The target is a molybdopterin-dependent oxidoreductase from a Planctomycetaceae bacterium, possibly a single domain of it: MTLQLILQQTPGMERTVTYEQLRELPHELQIDDISSLFPGRSGMGIRFGPFVRQILEYQGPLGNVELHASADQFCKVIAWDQIESQAILVYEQQGQPLPQSAGGPFRLLVPGTVLCGTGTLDNCVNVKHLDRVVLDSSPETPV

The starting design is a 65-residue minibinder: NPVRRFHDSFYDNKKRVARELGEYYGKKYGLDAQDLYQIFYSIFNYIDDQLQILADAVDRLEAQQ

Structure prediction before any mutation:
């Protein structure tokens, strides 16, 4: 029932973030109107890379990230450095939590279409109904 | 809005169709059905996004009348 996004650091900790907590994060992380980055879309988001770093309080290397939509049995795995600087976590529309019809309660969007690295899909990391993010923080993980 | 109606139908069916295709071709070609589902569902999510953008645009145009 609780609208929650889980950030799990492996090895390490798990943190849960609510809609209310996202709204309280520093203004410089917030994107008040995502239409400036994503034409045709509306809502408010937060810069995903800095958001994850702030919640986990971890500035070290990160390897792969798993982006889970557990209700859809869907998981996308990608290198963290391909999305850290550009990904936006969309979490609000019209002053309310992002509705399911818009991919809510949490949705990841990445500007542009070249981010897949394989030349396949421009939607490879635009995960709807995101509920868990798993990050590899092992300093011994090969690059 | 006929684009909205089409989008709603596509949205309601995309997961089931992706699952059915993954299982069908997984069995047919000896491939992992979950891996295939992930591929099909990614494609369908892309299409769903484009339909949603178009449906929203049509709603905005109709609201200008």
């Amino acid at each position: 029932m609780t609208l929650q996004l889980i950030l799990q650091q492996t090895p390490g900790m798990e943190r849960t973030v609510t809609y209310e907590q996202l709204r309280e994060l520093p203004h410089e992380l917030q994107i008040d109107d995502i239409s400036s980055l994503f034409p045709g879309r509306s809502g408010m988001g937060i810069r995903f890379g800095p958001f994850v770093r702030q919640i986990l309080e971890y500035q070290g290397p990160l390897g792969n990230v798993e982006l889970h939509a557990s209700a859809d049995q869907f998981c996308k795995v990608i290198a963290w450095d391909q999305i850290e600087s550009q990904a936006i976590l969309v979490y609000e529309q019209q002053g309310q939590p992002l509705p399911q019809s818009a991919g809510g309660p949490f949705r990841l969007l990445v500007p542009g279409t070249v981010l897949c690295g394989t030349g396949t899909l421009d939607n490879c990391v635009n995960v709807k109904h995101l509920d868990r993010v798993v990050l590899d923080s092992s300093p011994e993980t090969p690059v | 809005n006929p684009v909205r109606r089409f989008h709603d139908s596509f949205y309601d069916n995309k997961k089931r169709v992706a699952r059915e295709l993954g299982e069908y071709y997984g069995k047919k070609y000896g491939l992992d059905a979950q891996d295939l589902y992930q591929i099909f569902y990614s494609i369908f999510n892309y299409i769903d996004d484009q339909l949603q953008i178009l449906a929203d645009a049509v709603d905005r145009l109709e609201a200008q009348q």

The site consists largely of target loops. It offers acidic Asp72, aromatic Phe74 on a strand, a basic group of Arg41, Arg107 and Lys128, and a stretch from Leu115 to Cys124. The binder meets it with two helices, chiefly the second. Each round applies one or more swaps to the template, the best design so far. All structures are computed, and every outcome comes from comparing predicted interfaces rather than from measurement.

## Round 1: D49P

Binder Asp49, on helix 2, forms salt bridges with target Arg41, Arg107 and Lys128. It becomes proline, and the predicted outcome for binding is a decline. The variant cannot be placed reliably, probably because proline removes the charge and disturbs the helix.

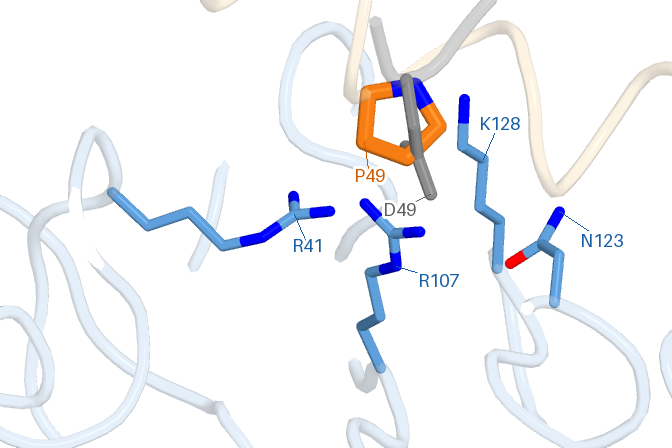
D49P laid onto the template's pose, with the old side chain gray, the new one orange, and target Arg41, Arg107, Asn123 and Lys128 blue. These views use one predicted model apiece and draw its polar contacts as dashes; the discussion ignores those that don't recur across predictions.

## Round 2: R19A+Y37W+R60D

Binder Tyr37 hydrogen-bonds to the backbone of target Asp72. The binder's Arg19 grazes target Asp72 and Gln73, and its Arg60 grazes target Gly40. Against the template, the computed binding outcome is a loss. No dependable pose emerges. Losing the tyrosine hydroxyl may matter, but the three swaps cannot be separated.

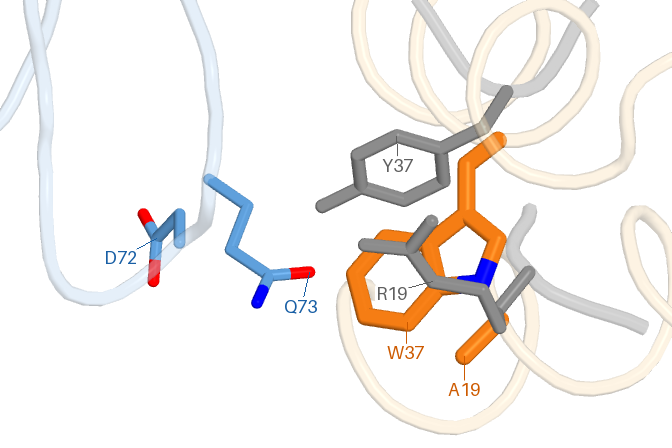
Y37W and R19A beside target Asp72 and Gln73.

## Round 3: D48E

Binder Asp48, on helix 2, makes a salt bridge with target Lys128. Given D48E, predicted binding rises, and the variant becomes the template. Glutamate keeps the bridge, and its extra methylene may allow a more comfortable geometry. The contacts alone do not explain the gain, since binder Tyr11 loses its hydrogen bond to target His129 and binder Ile43 leaves target Leu121.

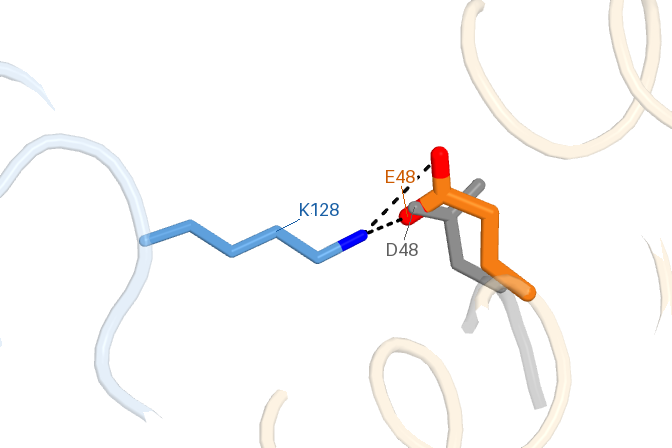
D48E beside target Lys128.

## Round 4: I43E

Binder Ile43, on helix 2, now has no steady partner. As a result of I43E, modelled affinity is gained, and the swap is kept. The glutamate hydrogen-bonds to the backbone of target Gly117, while binder Ile39 and Tyr46 settle against target Leu121 and Gly117, respectively. A long polar side chain seems to engage this loop in a way isoleucine cannot.

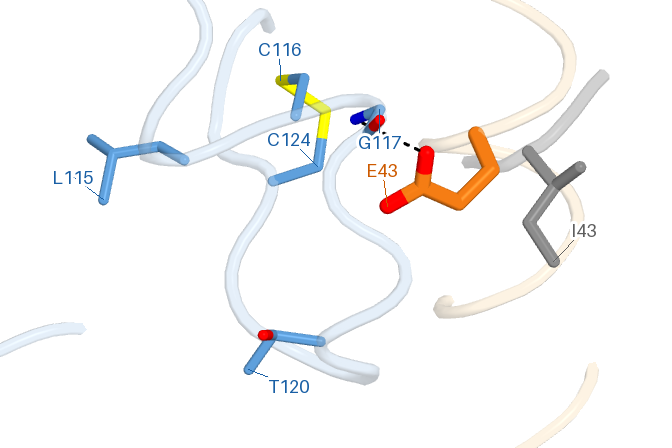
I43E with target Leu115, Cys116, Gly117, Thr120 and Cys124.

## Round 5: Y11N+Y46N+E48R

Binder Tyr11 brushes target Gln100 and Ser101, binder Tyr46 rests on target Cys116 and Gly117, and binder Glu48 pairs with target Lys128. This variant's affinity is predicted to sink far below the template's. Its placement is uncertain. Arginine facing a lysine suggests repulsion, though two aromatic rings disappear as well.

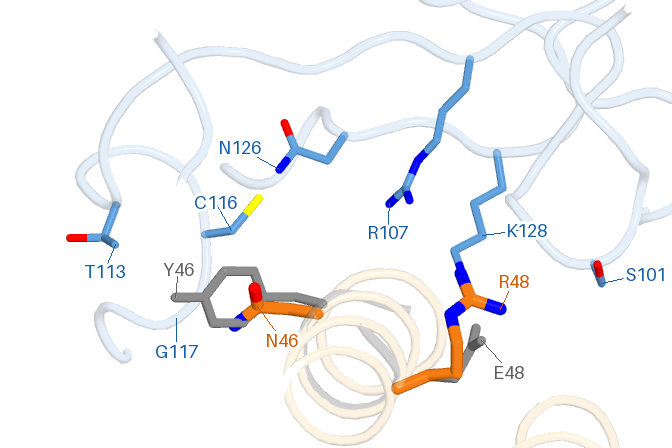
Y46N and E48R laid onto the template's pose, near target Cys116, Gly117 and Lys128.

## Round 6: Y37D+Q50E+I53H

On helix 2, binder Tyr37 bonds to the backbone of target Asp72, binder Gln50 skims target Arg41, and binder Ile53 leans on target Gly40. With all three changed, the expected outcome for binding is a steep decline. No clear pose results. One possible cause is the short aspartate, which would lose tyrosine's reach and bring negative charge toward target Asp72.

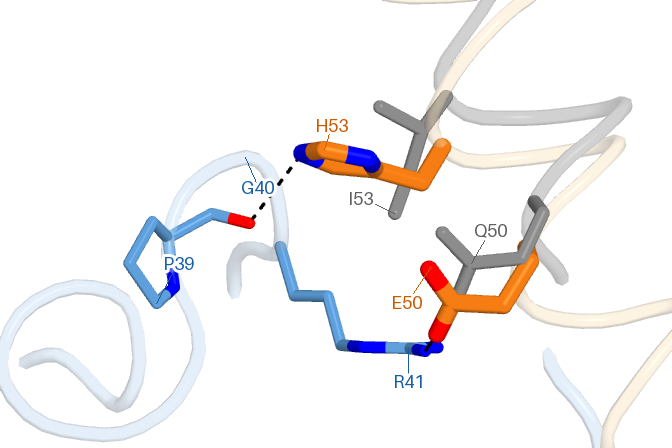
I53H and Q50E near target Pro39, Gly40 and Arg41.

## Round 7: Q34M

Binder Gln34, on helix 2, hydrogen-bonds to the backbone of target Gln73. Compared with the template, the predicted binding outcome for Q34M is a loss. Methionine only grazes that residue and has no amide to make the bond. New contacts, from binder Glu43 to target Cys124 and binder Asp49 to target Asn126, apparently fail to compensate.

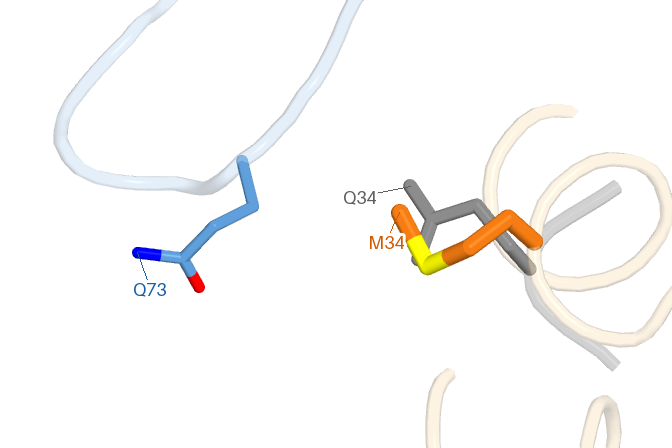
Q34M beside target Gln73.

## Round 8: I39V+Y46H+D49W

Binder Ile39 sits against target Leu121 and Asp122, binder Tyr46 against target Cys116 and Gly117, and binder Asp49 amid the target's basic group. Given these swaps, computed binding drops sharply. The variant finds no convincing position. Replacing the acid with bulky, neutral tryptophan is a likely contributor, in line with round 1, although the other swaps may add to it.

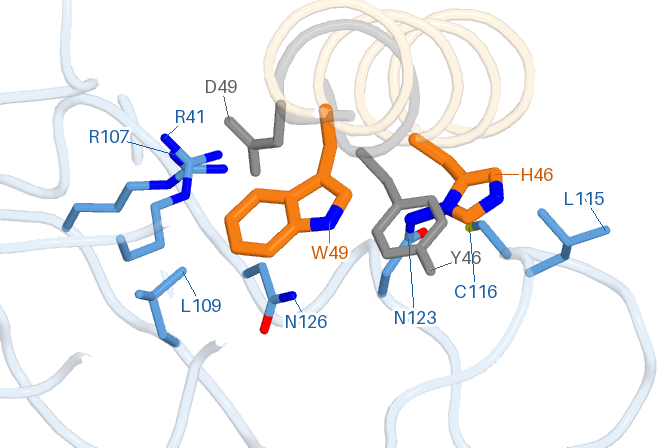
D49W and Y46H near target Arg41, Arg107, Leu115 and Cys116.

## Round 9: Y11F+R19W+Q34L

Binder Tyr11 lightly touches target Gln100 and Ser101, while binder Arg19 and Gln34 both hydrogen-bond to target Gln73. As a result of the swaps, predicted affinity is lost. Phenylalanine brushes target Gln100 and His129, tryptophan lies against target Gln73, and leucine scarcely reaches it. Nonpolar contact seems a poor substitute for the hydrogen bonds there.

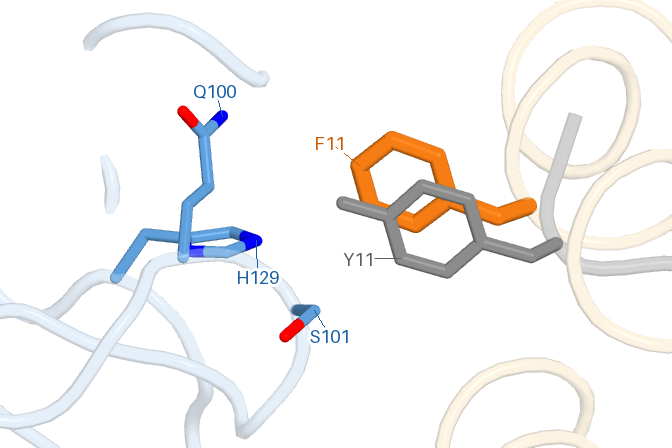
Y11F with target Gln100, Ser101 and His129.

## Round 10: D8E+D12R+Y46S

Binder Asp8 and Asp12, on helix 1, make no lasting target contact, and binder Tyr46 lies on target Cys116 and Gly117. The variant's affinity is predicted to rise above the template's, so all three swaps carry forward.

Binder Glu8 and Arg12 still lack steady partners, and binder Ser46 just reaches target Asn123. The pose shifts, however: binder Tyr11 now presses against and hydrogen-bonds to target Gln100, and binder Ile39 trades target Leu121 for Cys116. The smaller serine may let the helices resettle, but the altered charge on helix 1 could also contribute.

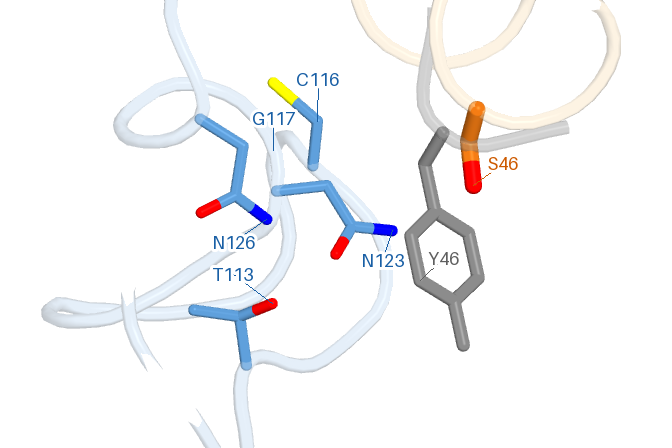
Y46S near target Cys116, Gly117 and Asn123.

## Round 11: K14Q+Y37Q+N45S

Binder Lys14 lies near the like charge of target Lys128, which binder Asn45 holds through packing and a backbone hydrogen bond. Binder Tyr37 bonds to the backbone of target Asp72. Once they are swapped, the modelled outcome for binding is a large decline. No trustworthy pose is available to explain it, though the shorter side chains at binder positions 37 and 45 may miss their partners.

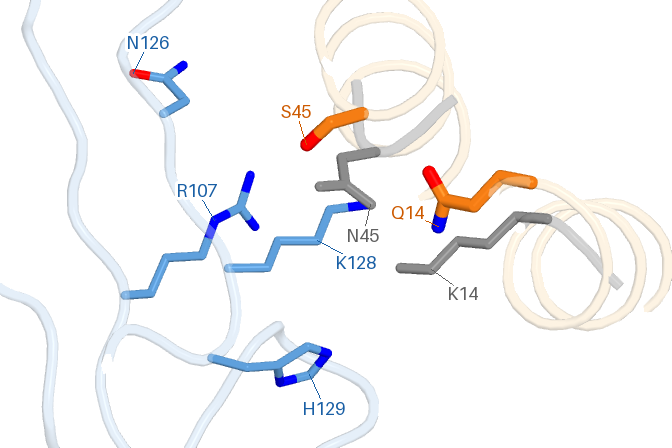
N45S and K14Q with target Arg107, Asn126, Lys128 and His129.

## Round 12: N45D

Binder Asn45, on helix 2, rests against target Lys128 and bonds to it through its own backbone. Relative to the template, the predicted binding outcome for N45D is a heavy loss. Aspartate keeps the packing and forms a salt bridge, and hydrogen bonds appear elsewhere, yet binder Ile39 and Ser42 lose packing on the target's Cys116 loop. The new charge pair may draw the binder away from more valuable contacts.

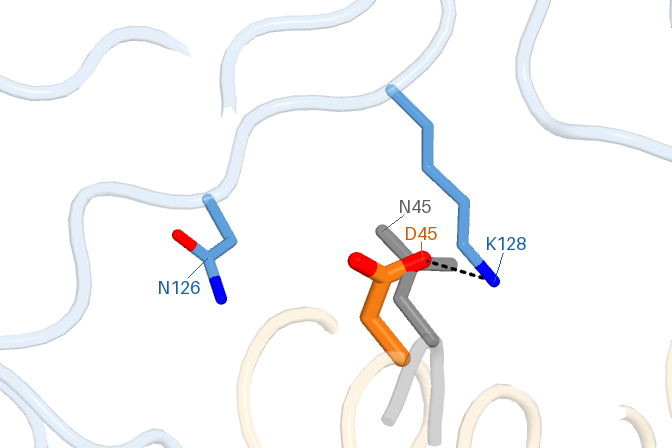
N45D beside target Asn126 and Lys128.

## Round 13: E43T

Binder Glu43 lies along target Leu115 and Cys116, hydrogen-bonding to the latter's backbone and to target Asn123. Given E43T, expected binding drops. Threonine hardly meets the loop, binder Tyr11 lets go of target Gln100, and binder Tyr41 leaves target Phe74. Like the original isoleucine, threonine is branched and probably too short to make glutamate's contacts.

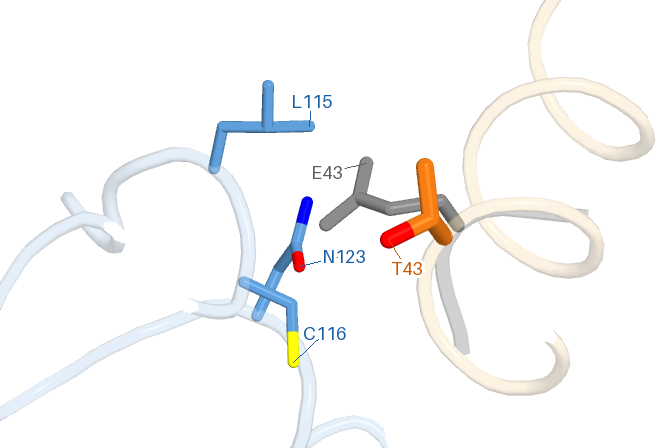
E43T with target Leu115, Cys116 and Asn123.

## Round 14: K14L

Binder Lys14, on helix 1, holds its positive charge close to target Lys128. As a result of K14L, much predicted affinity is lost. Leucine finds no steady partner, and packing disappears between binder Tyr11 and target Gln100, and between binder Ile39 and the target's Cys116 loop. Despite the apparent repulsion, lysine may help maintain the pose, although its contacts do not show how.

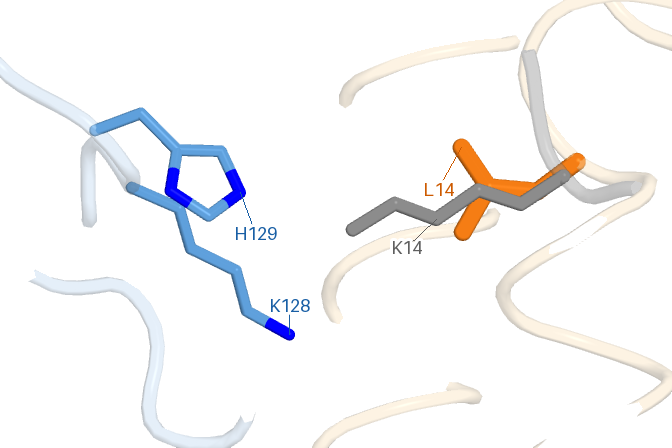
K14L near target Lys128 and His129.

## Round 15: D49E

Binder Asp49 nestles against target Arg41 and forms salt bridges with all of the basic group. The D49E variant's computed affinity sinks far below the template's. No reliable pose remains even though the charge is unchanged, which suggests that this spot needs aspartate's exact length.

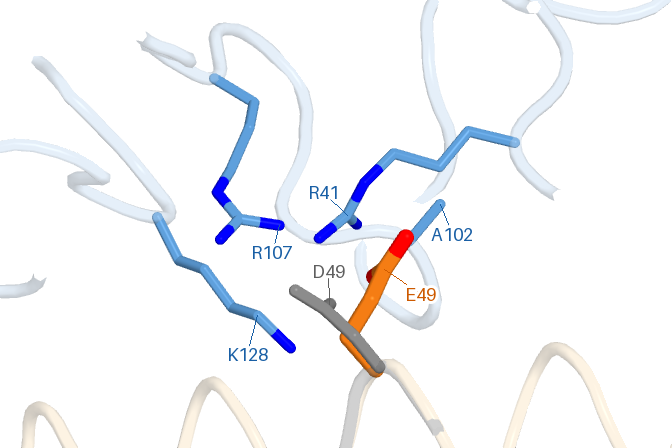
D49E laid onto the template's pose, among target Arg41, Ala102, Arg107 and Lys128.

## Round 16: R19Q+S42I+E48K

Binder Arg19 grazes target Gln73, binder Ser42 fits against target Cys116 and Cys124, and binder Glu48 pairs with target Lys128. After these changes, the predicted outcome for binding is a severe decline. The binder's position is unresolved. Isoleucine may crowd the cysteines and lysine may repel target Lys128, but neither effect is isolated.

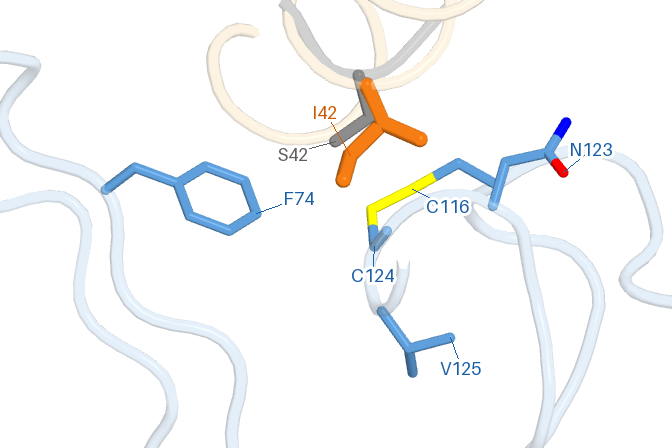
S42I laid onto the template's pose, near target Phe74, Cys116 and Cys124.

## Round 17: K15E

Binder Lys15, on helix 1, lies against target Asp72 in a salt bridge. Set against the template, the modelled binding outcome for K15E is a large loss. Two acids now face each other, and their repulsion is the likely cause. Binder Arg19 gains a bond to the backbone of target Asp72, while binder Ile39 slips off target Gly117.

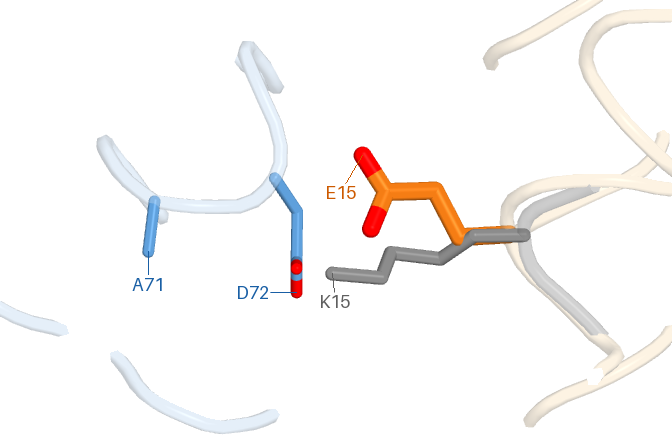
K15E beside target Ala71 and Asp72.

## Round 18: R19Y+S42L+N45K

Binder Arg19 skims target Gln73, binder Ser42 abuts target Cys116 and Cys124, and binder Asn45 holds target Lys128. Given these swaps, predicted binding drops steeply. No credible pose is found. As in round 16, added bulk near the cysteines comes with positive charge near target Lys128, and either could be responsible.

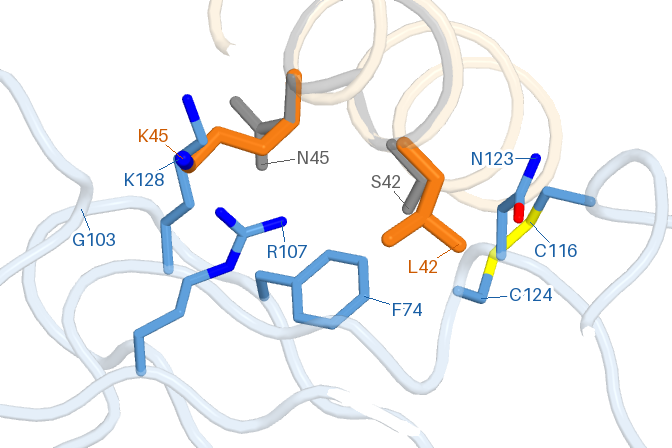
S42L and N45K laid onto the template's pose, near target Phe74, Arg107, Cys116, Cys124 and Lys128.

## The final design

The best design is the template from round 10, which carries D8E+D12R+I43E+Y46S+D48E: NPVRRFHESFYRNKKRVARELGEYYGKKYGLDAQDLYQIFYSEFNSIEDQLQILADAVDRLEAQQ

Its interface is modelled with confidence, and it is predicted to bind far better than the start.

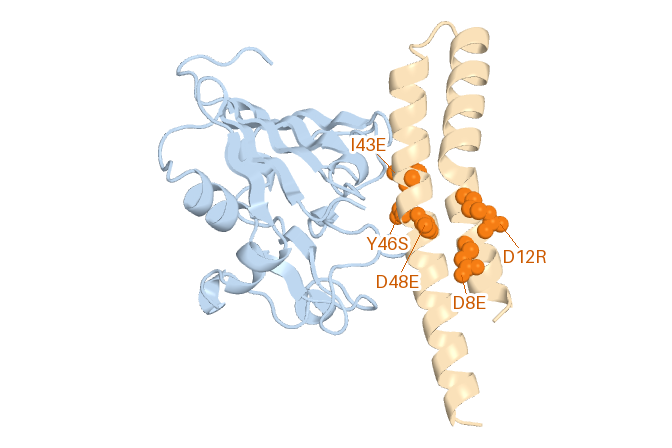
The whole final complex, with the target pale blue, the binder pale orange, and side chains that differ from the start as orange spheres.

At the target's basic group, the predictions favor acids of particular lengths: aspartate at binder position 49 and glutamate at 48, with neutral asparagine at 45. Along target Asp72 to Cys75, they favor a positive Lys15 and a hydrogen-bonding Gln34 on the binder. Binder Tyr37, Gln38 and Tyr41 add hydrogen bonds there, though none is tested alone.

Around target Cys116, the preferred binder has a long, polar Glu43, with Ile39 and a small Ser42 supplying packing. On helix 1, it keeps Lys14 and sets Tyr11 against target Gln100.

The predictions argue against an acid at binder position 15 or 45, nonpolar replacements at 34 and, less certainly, bulk at 42 or positive charge at 45 and 48. Adding a salt bridge or removing a like charge is not enough when the binder also loses its packing on the target's Cys116 loop.